The starting design is a 94-residue minibinder for a DUF2442 domain-containing protein from Gammaproteobacteria incertae sedis.

Target sequence: MKLQSFQNTGFRFSLLFADGKNIMTDLQPLIGAHISEEDLASVRIDPDWGCLEFRDGAVDIEPATLYRYAANHRANHYDSQAA

Starting design: GIEYEFGELSLYEIAKEIKKEAKEAGVYIFAVNPKEEKKEVIFSIDVENNEEAMEKVFRFLEKIQKKLGSNFKVKVKAKIYEDYSIIDVFLKKQ

A model of the two together, with the target as the first chain:
């Protein structure tokens, strides 16, 4: 399962996976100990593996882990309450 | 065994060795971040909530702790979910 694309506002990410699923999740619980909000500008997808990378690989989340985390921590609940 | 291998390495080199040790142990680390200004290395583990997977993680952490020796203070924070856990490990150089 590869990460195809993403969009983010701070630690809140919308993740599009190669299977067509688009999952919204808050990545702060997963990566907030590793990077600051300023470091988020470094985010990119590794074209070879589809890993979500920050700070040139200091954080390097494999797609399977990202998918599993995102599927279990959907921001839909958070967005629903805000609406 | 050799109690000081990690103690003389840079934080960057320690982070590389942690990734190598985790791969050999079958422990999945999704983030390793050497923070030179804070004199610490932070890494995070994604582990299934079953006995076999958790035992691998405990053995790995014991090995890392022994290799660090007295040069580092080790702090562990676990977030336990229904089917898996996220374990954050903070290694602060003394």

The binder's first strand pairs with the target strand at A58 to I61, through backbone hydrogen bonds from binder F30 and V32. Side chains from the rest of its sheet meet two target helices, one carrying L30 and H34, the other T65 and R68. All structures and binding changes here are a model's predictions, not observations. This design is the current lead until a variant improves on it.

The first variant is Y28→N/I42→D. Binder Y28, in a loop, rests against target E62 and T65 and hydrogen-bonds to the E62 backbone; I42, on the second strand, lies against target A33 and H34. The variant is predicted to bind more loosely, and the model cannot place it reliably. Both changes swap greasy surface for small polar groups, and either could be responsible.

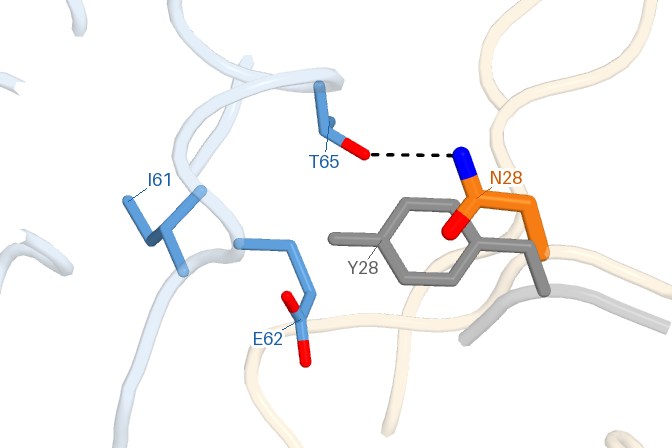
Y28→N beside target I61, E62 and T65, with the old side chain gray, the new one orange and target residues blue. The close-ups each come from a single predicted structure, whose polar contacts are dashed; the text goes by what most predictions agree on, which may be fewer bonds.

I42→H/F43→L alters the contact with target A33 and H34, along with a neighbor that only grazes H34. Predicted binding is unaltered, and the lead stays. H42 still leans on target H34, so a ring can apparently stand in for isoleucine.

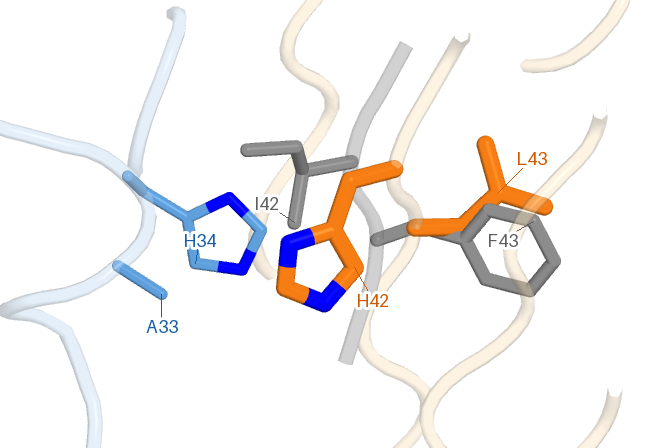
I42→H/F43→L near target A33 and H34.

Y28→E/K35→V replaces the tyrosine at target E62 and a first-strand lysine that touches target H34 and hydrogen-bonds to its backbone, close to the like-charged target R55. Computed binding comes out weaker than the lead's, with no dependable placement. An acid beside target E62 may be repelled, and valine cannot make lysine's hydrogen bond.

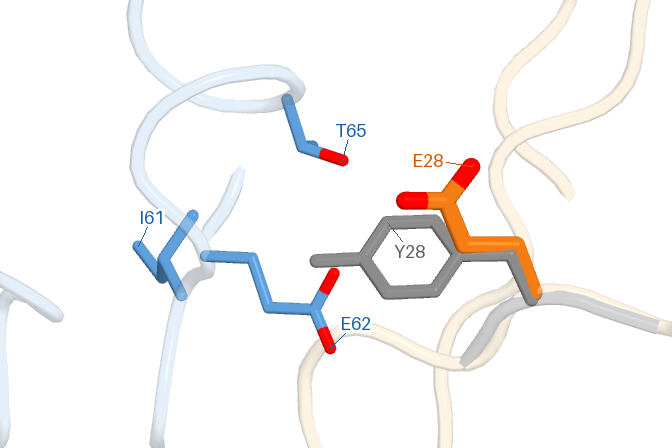
Y28→E near target I61, E62 and T65, with the variant laid onto the earlier design's pose.

Y28→F/D46→Q removes the tyrosine hydroxyl and a second-strand acid that touches target T65 and forms a salt bridge with target R68. I'd call it neutral for predicted binding, and it is not kept. F28 still meets target E62, Q46 hydrogen-bonds to target T65, and binder F30 switches its backbone pairing from target D60 to E62. Neither hydroxyl nor salt bridge seems indispensable here.

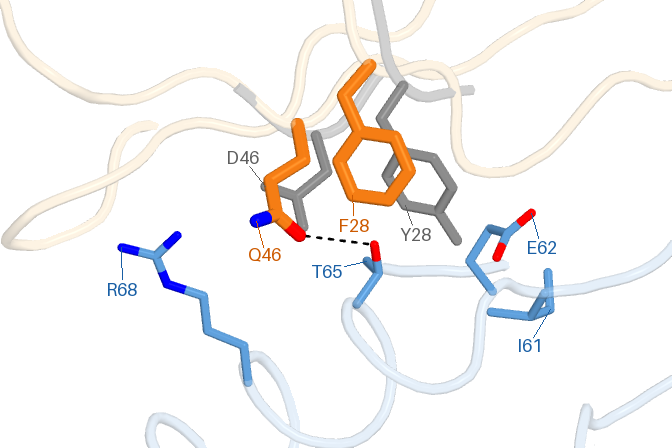
Y28→F/D46→Q with target I61, E62, T65 and R68.

Y28→K/V32→I changes the same loop residue and the valine whose backbone pairs with target A58. Predicted affinity stays about the same, so the lead holds. K28 lies along target E62 and hydrogen-bonds to target T65, while the backbone bonds to target A58 and D60 drop out. Position 28 apparently need not be aromatic.

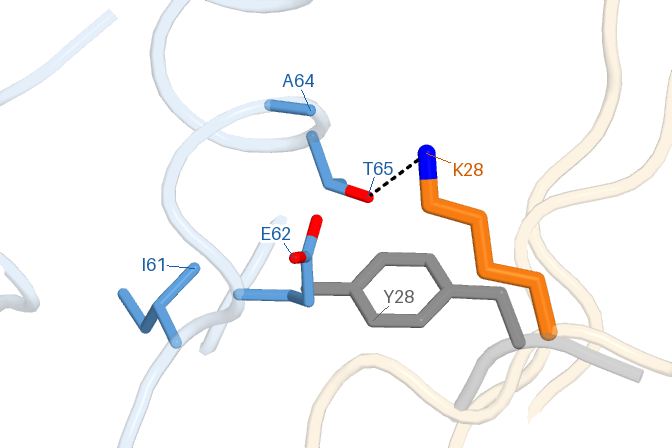
Y28→K among target I61, E62, A64 and T65.

In Y28→F/A31→G/F90→Y, the loop tyrosine changes together with A31, which nestles against target H34 and V59, and F90, a fourth-strand residue skimming target A33. The variant performs worse than the lead in the model, and its position is uncertain. Since F28 was tolerated earlier, suspicion falls on the other changes; glycine removes a methyl and tends to loosen a strand.

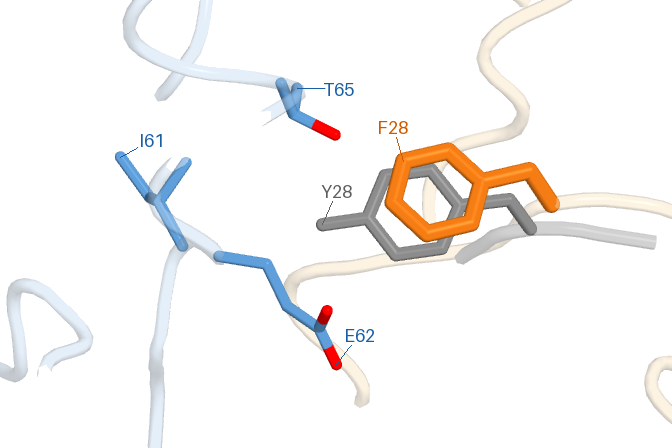
Y28→F next to target I61, E62 and T65.

N33→W/K35→V replaces two first-strand residues that touch target H34, with N33 also hydrogen-bonding to target R55. The modelled binder holds the target more loosely and finds no settled position. Tryptophan may be too bulky here, though V35 has now appeared in two weaker variants.

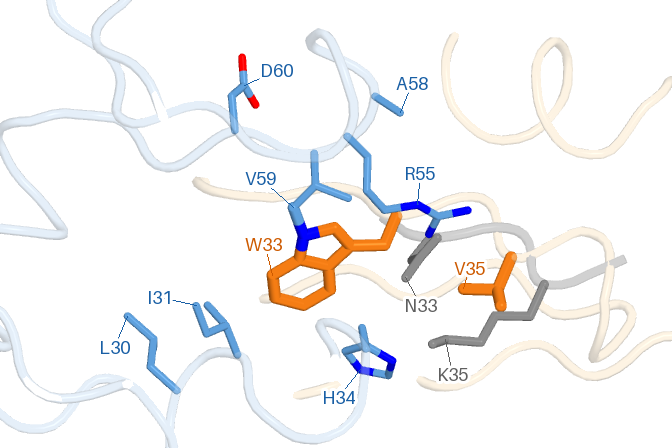
N33→W/K35→V with target L30, I31, H34, R55 and A58 to D60.

F30→E/I86→E puts acids in place of binder F30, which sits against target L30 and I61, and fourth-strand I86, which brushes target L30. The predicted interaction weakens, and no reliable complex emerges. Burying charge against this hydrophobic patch is probably costly.

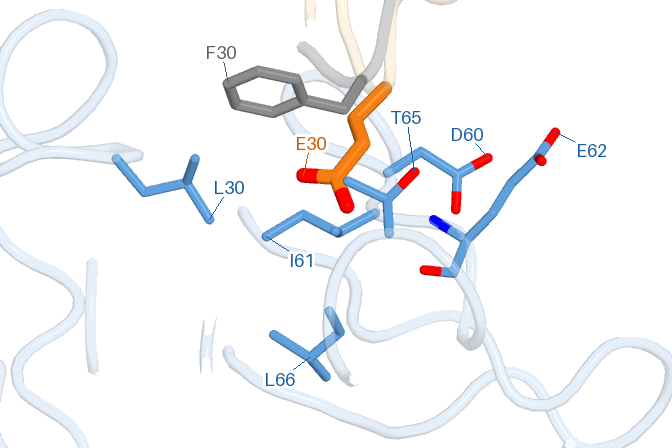
F30→E near target L30, D60 to E62, T65 and L66, with the variant laid onto the earlier design's pose.

A31→Q/I42→L/D46→L changes two residues at target H34 and the acid paired with target R68. Predicted binding comes out weaker, with the placement unresolved. Glutamine may not fit the alanine's space, but the three changes cannot be separated.

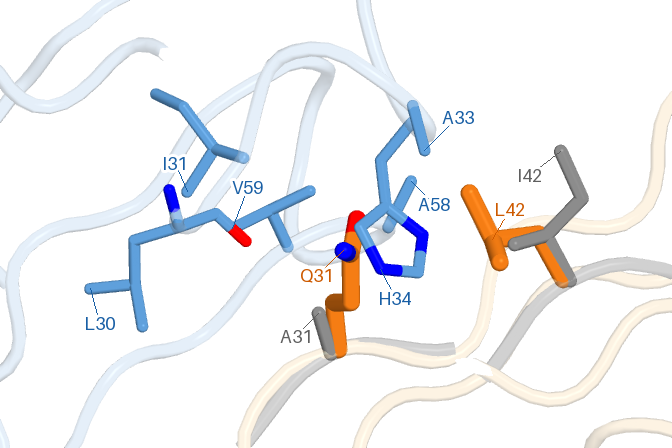
A31→Q/I42→L near target L30, I31, A33, H34, A58 and V59, with the variant laid onto the earlier design's pose.

N33→S/E48→L shortens the asparagine between target H34 and R55 and removes a second-strand salt bridge to target R68. I'd call it a winner for predicted binding, and it becomes the current lead. S33 hydrogen-bonds to both target H34 and R55, while L48 hardly reaches target R68. The added bond to the histidine is a plausible cause, though serine is not tested alone.

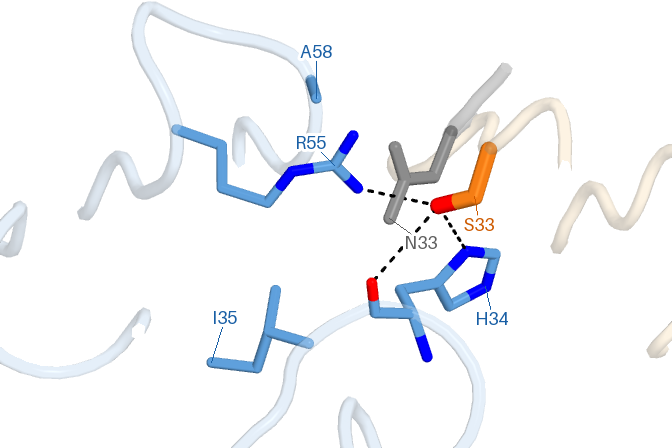
N33→S with target H34, I35, R55 and A58.

Y28→L/D88→Y replaces the tyrosine, now hydrogen-bonded to the backbone of target D60 and E62, and a fourth-strand acid with no steady target contact. Predicted affinity goes up, and both changes are carried forward. L28 keeps touching target E62, while Y88 hydrogen-bonds to the backbone of target P29 and L30 and rests on target A33. The binder shifts: its F30 now pairs with target E62, and the backbone bonds to target D60 and A58 are lost. The tyrosine's new foothold may explain the gain.

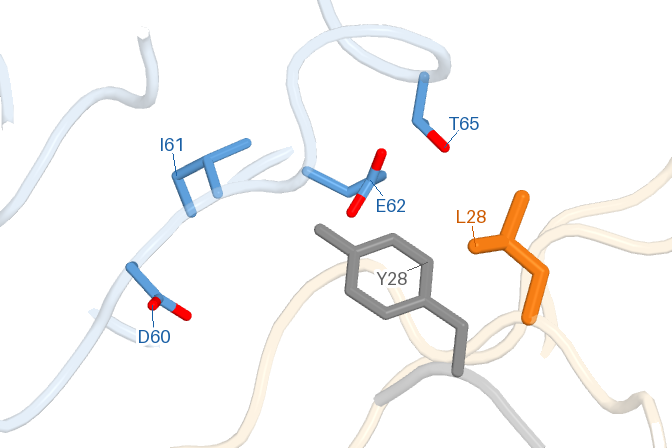
Y28→L beside target D60, I61, E62 and T65.

Y81→F/Y88→F strips the hydroxyls from that new tyrosine and from a loop tyrosine touching target H73. The variant is expected to perform worse than the current lead. F81 keeps its contact, but F88 loses the backbone hydrogen bonds and only skims target P29, L30 and A33. Binder K79 also loses its bond to target P29. This points to the Y88 hydroxyl, without isolating it.

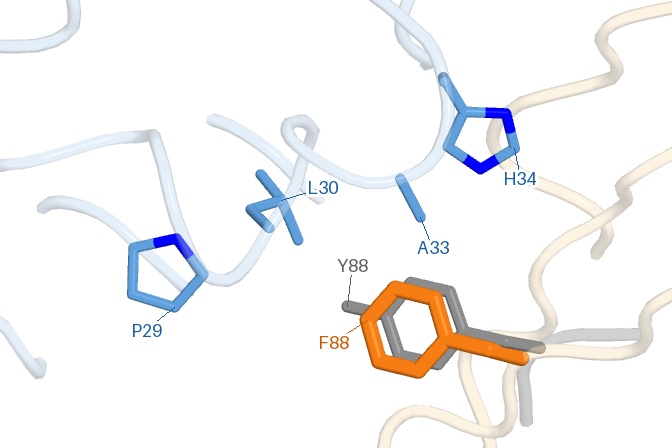
Y88→F near target P29, L30, A33 and H34.

F30→L/A31→Y shrinks the binder ring lying on target L30 and T65 and enlarges the alanine at target H34. The variant is predicted to bind far more loosely and cannot be placed with confidence. Leucine may underfill one site while tyrosine crowds the other.

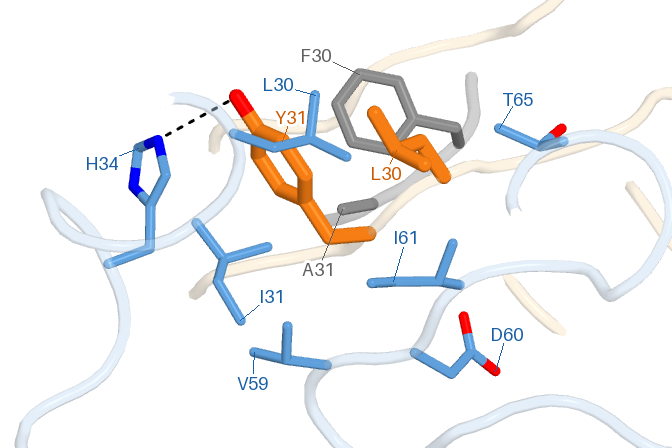
F30→L/A31→Y with target L30, I31, H34, V59 to I61 and T65.

L48→D/I86→Q changes the leucine just short of target R68 and the isoleucine now resting on target L30. The computed interaction strengthens, making this the current lead. D48 restores a salt bridge to target R68, Q86 lightly touches target L30, T65 and Y69, and binder Y88 settles against target L30. The charge pair may help, although losing one at this position accompanied an earlier gain.

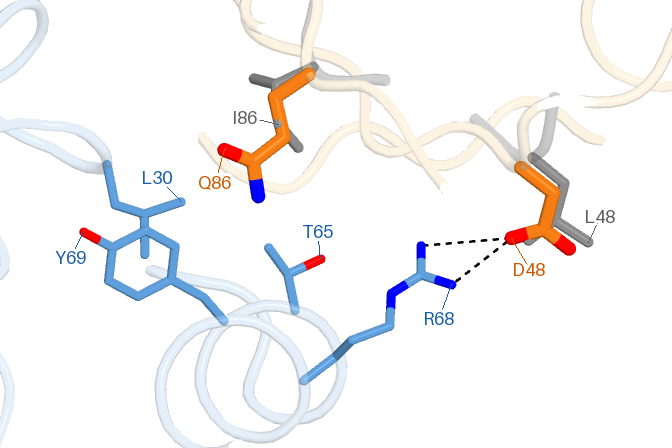
L48→D/I86→Q with target L30, T65, R68 and Y69.

K35→M/I42→M replaces the lysine, now hydrogen-bonded to the backbone of target A33, and the isoleucine on target H34. Predicted binding comes out far weaker. M42 touches target A33 and H34, but M35 makes no hydrogen bond, and binder F90 leaves target A33. The lysine's bond may matter, though these contacts do not fully explain so large a drop.

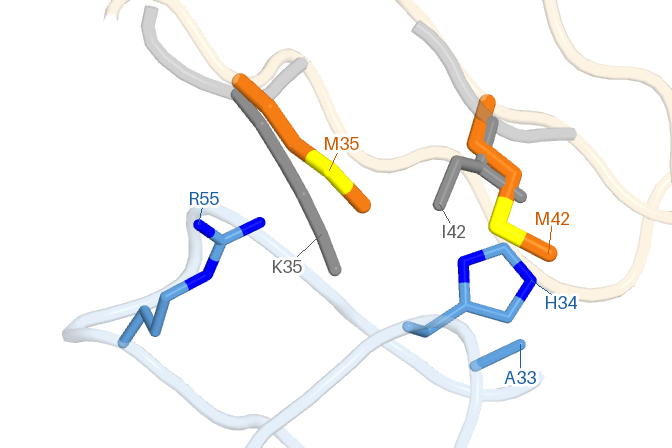
K35→M/I42→M near target A33, H34 and R55.

S44→N/D46→H/Y84→S changes a second-strand serine hydrogen-bonded to target H34, the acid bonded to target T65 and R68, and a fourth-strand tyrosine against target R68. I'd call it a heavy loser for predicted binding, with no trustworthy placement. Disturbing the histidine and arginine sites together may simply remove too much support.

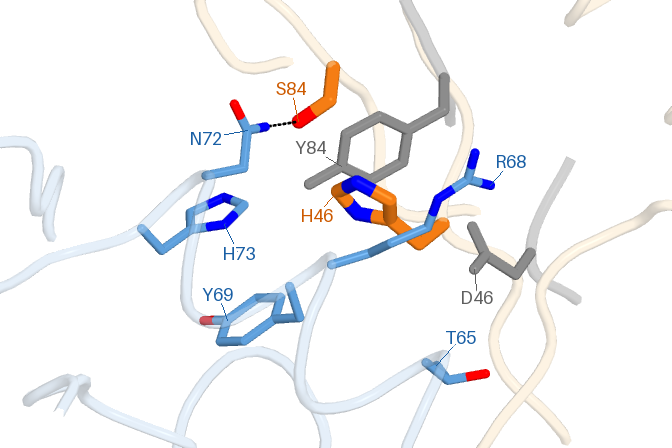
D46→H/Y84→S with target T65, R68, Y69, N72 and H73.

A31→S/S33→A moves a hydroxyl between two binder residues touching target H34, of which S33 hydrogen-bonds to it. Predicted affinity falls sharply, and the binder's position becomes uncertain. Alanine cannot make that bond, and serine may be too polar for position 31.

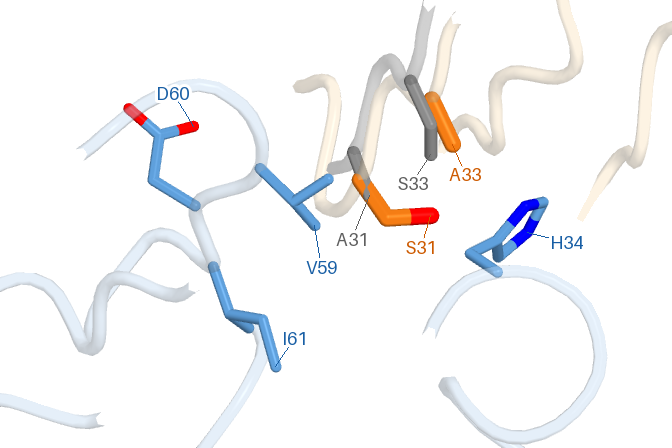
A31→S/S33→A near target H34, V59, D60 and I61.

I42→T/Y81→H/Q86→T alters the residues on target H34 and H73, plus the glutamine grazing target L30, T65 and Y69. The modelled variant performs far worse than the current lead and has no well-defined position. All three side chains shrink, so lost packing is plausible, but no single change can be blamed.

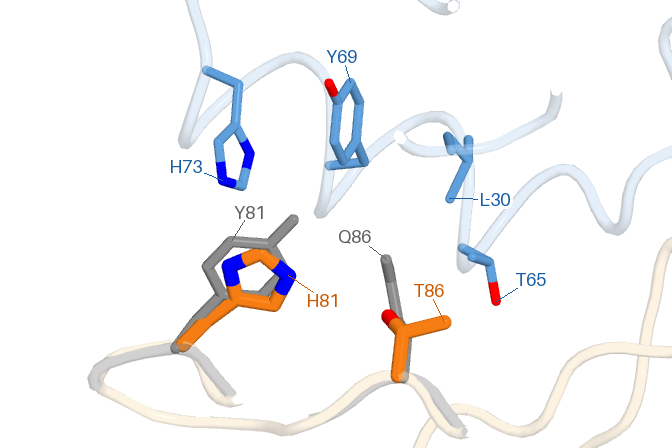
Y81→H/Q86→T near target L30, T65, Y69 and H73, with the variant laid onto the earlier design's pose.

I29→V/S33→D/P34→V changes a loop residue brushing target E62, the serine bonded to target H34, and a first-strand proline just reaching target R55 and A58. The variant is predicted to bind more tightly and takes the lead. D33 forms a salt bridge with target R55 and touches target H34 and V59, while binder K35 bonds to the H34 backbone again. Neither valine makes much contact, so the charge pair is an attractive explanation, though removing proline may also help the strand.

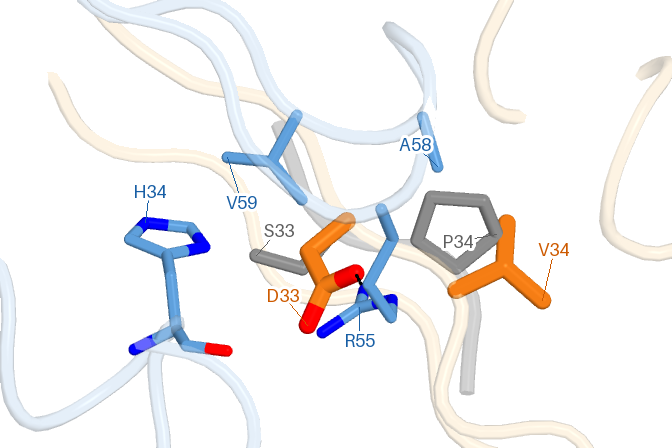
S33→D/P34→V with target H34, R55, A58 and V59.

This is the best design overall, with a confidently modelled interface and predicted binding far better than at the start. It carries Y28→L/I29→V/N33→D/P34→V/E48→D/I86→Q/D88→Y.

Final design: GIEYEFGELSLYEIAKEIKKEAKEAGVLVFAVDVKEEKKEVIFSIDVDNNEEAMEKVFRFLEKIQKKLGSNFKVKVKAKIYEDYSQIYVFLKKQ

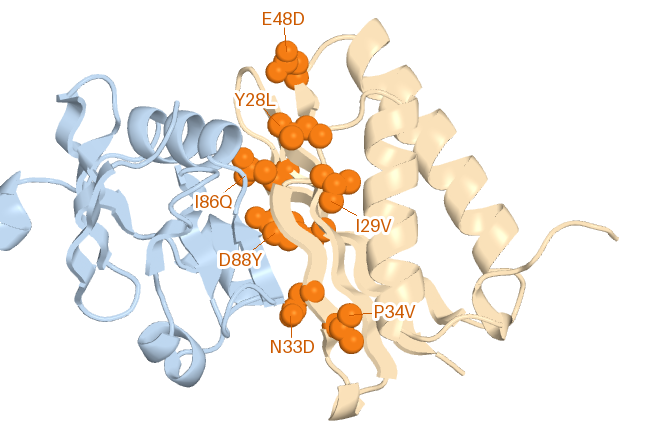
The final complex, with the target pale blue, the binder pale orange and side chains that differ from the start as orange spheres.

The predictions favor a binder whose strand pairs with the target backbone near E62, with phenylalanine at binder position 30 covering target L30. Around target H34 they favor alanine at 31, serine at 44 and isoleucine at 42, where histidine is also tolerated. Binder position 33 suits a small polar residue, with aspartate facing target R55 in the best design, and position 35 suits a lysine that reaches the target backbone. Tyrosine at 88 anchors the sheet to target P29 and L30. Binder aspartates 46 and 48 and tyrosine 84 surround target R68, though the salt bridges there are not each essential. Position 28 accepts leucine, an aromatic ring or lysine beside target E62.

The predictions argue against replacing binder F30, A31 or K35, removing the Y88 hydroxyl, placing asparagine or an acid at 28, or putting small polar residues at 42. Every variant changes several residues at once, so these preferences remain inferences, firmest where a position gives the same result in different combinations.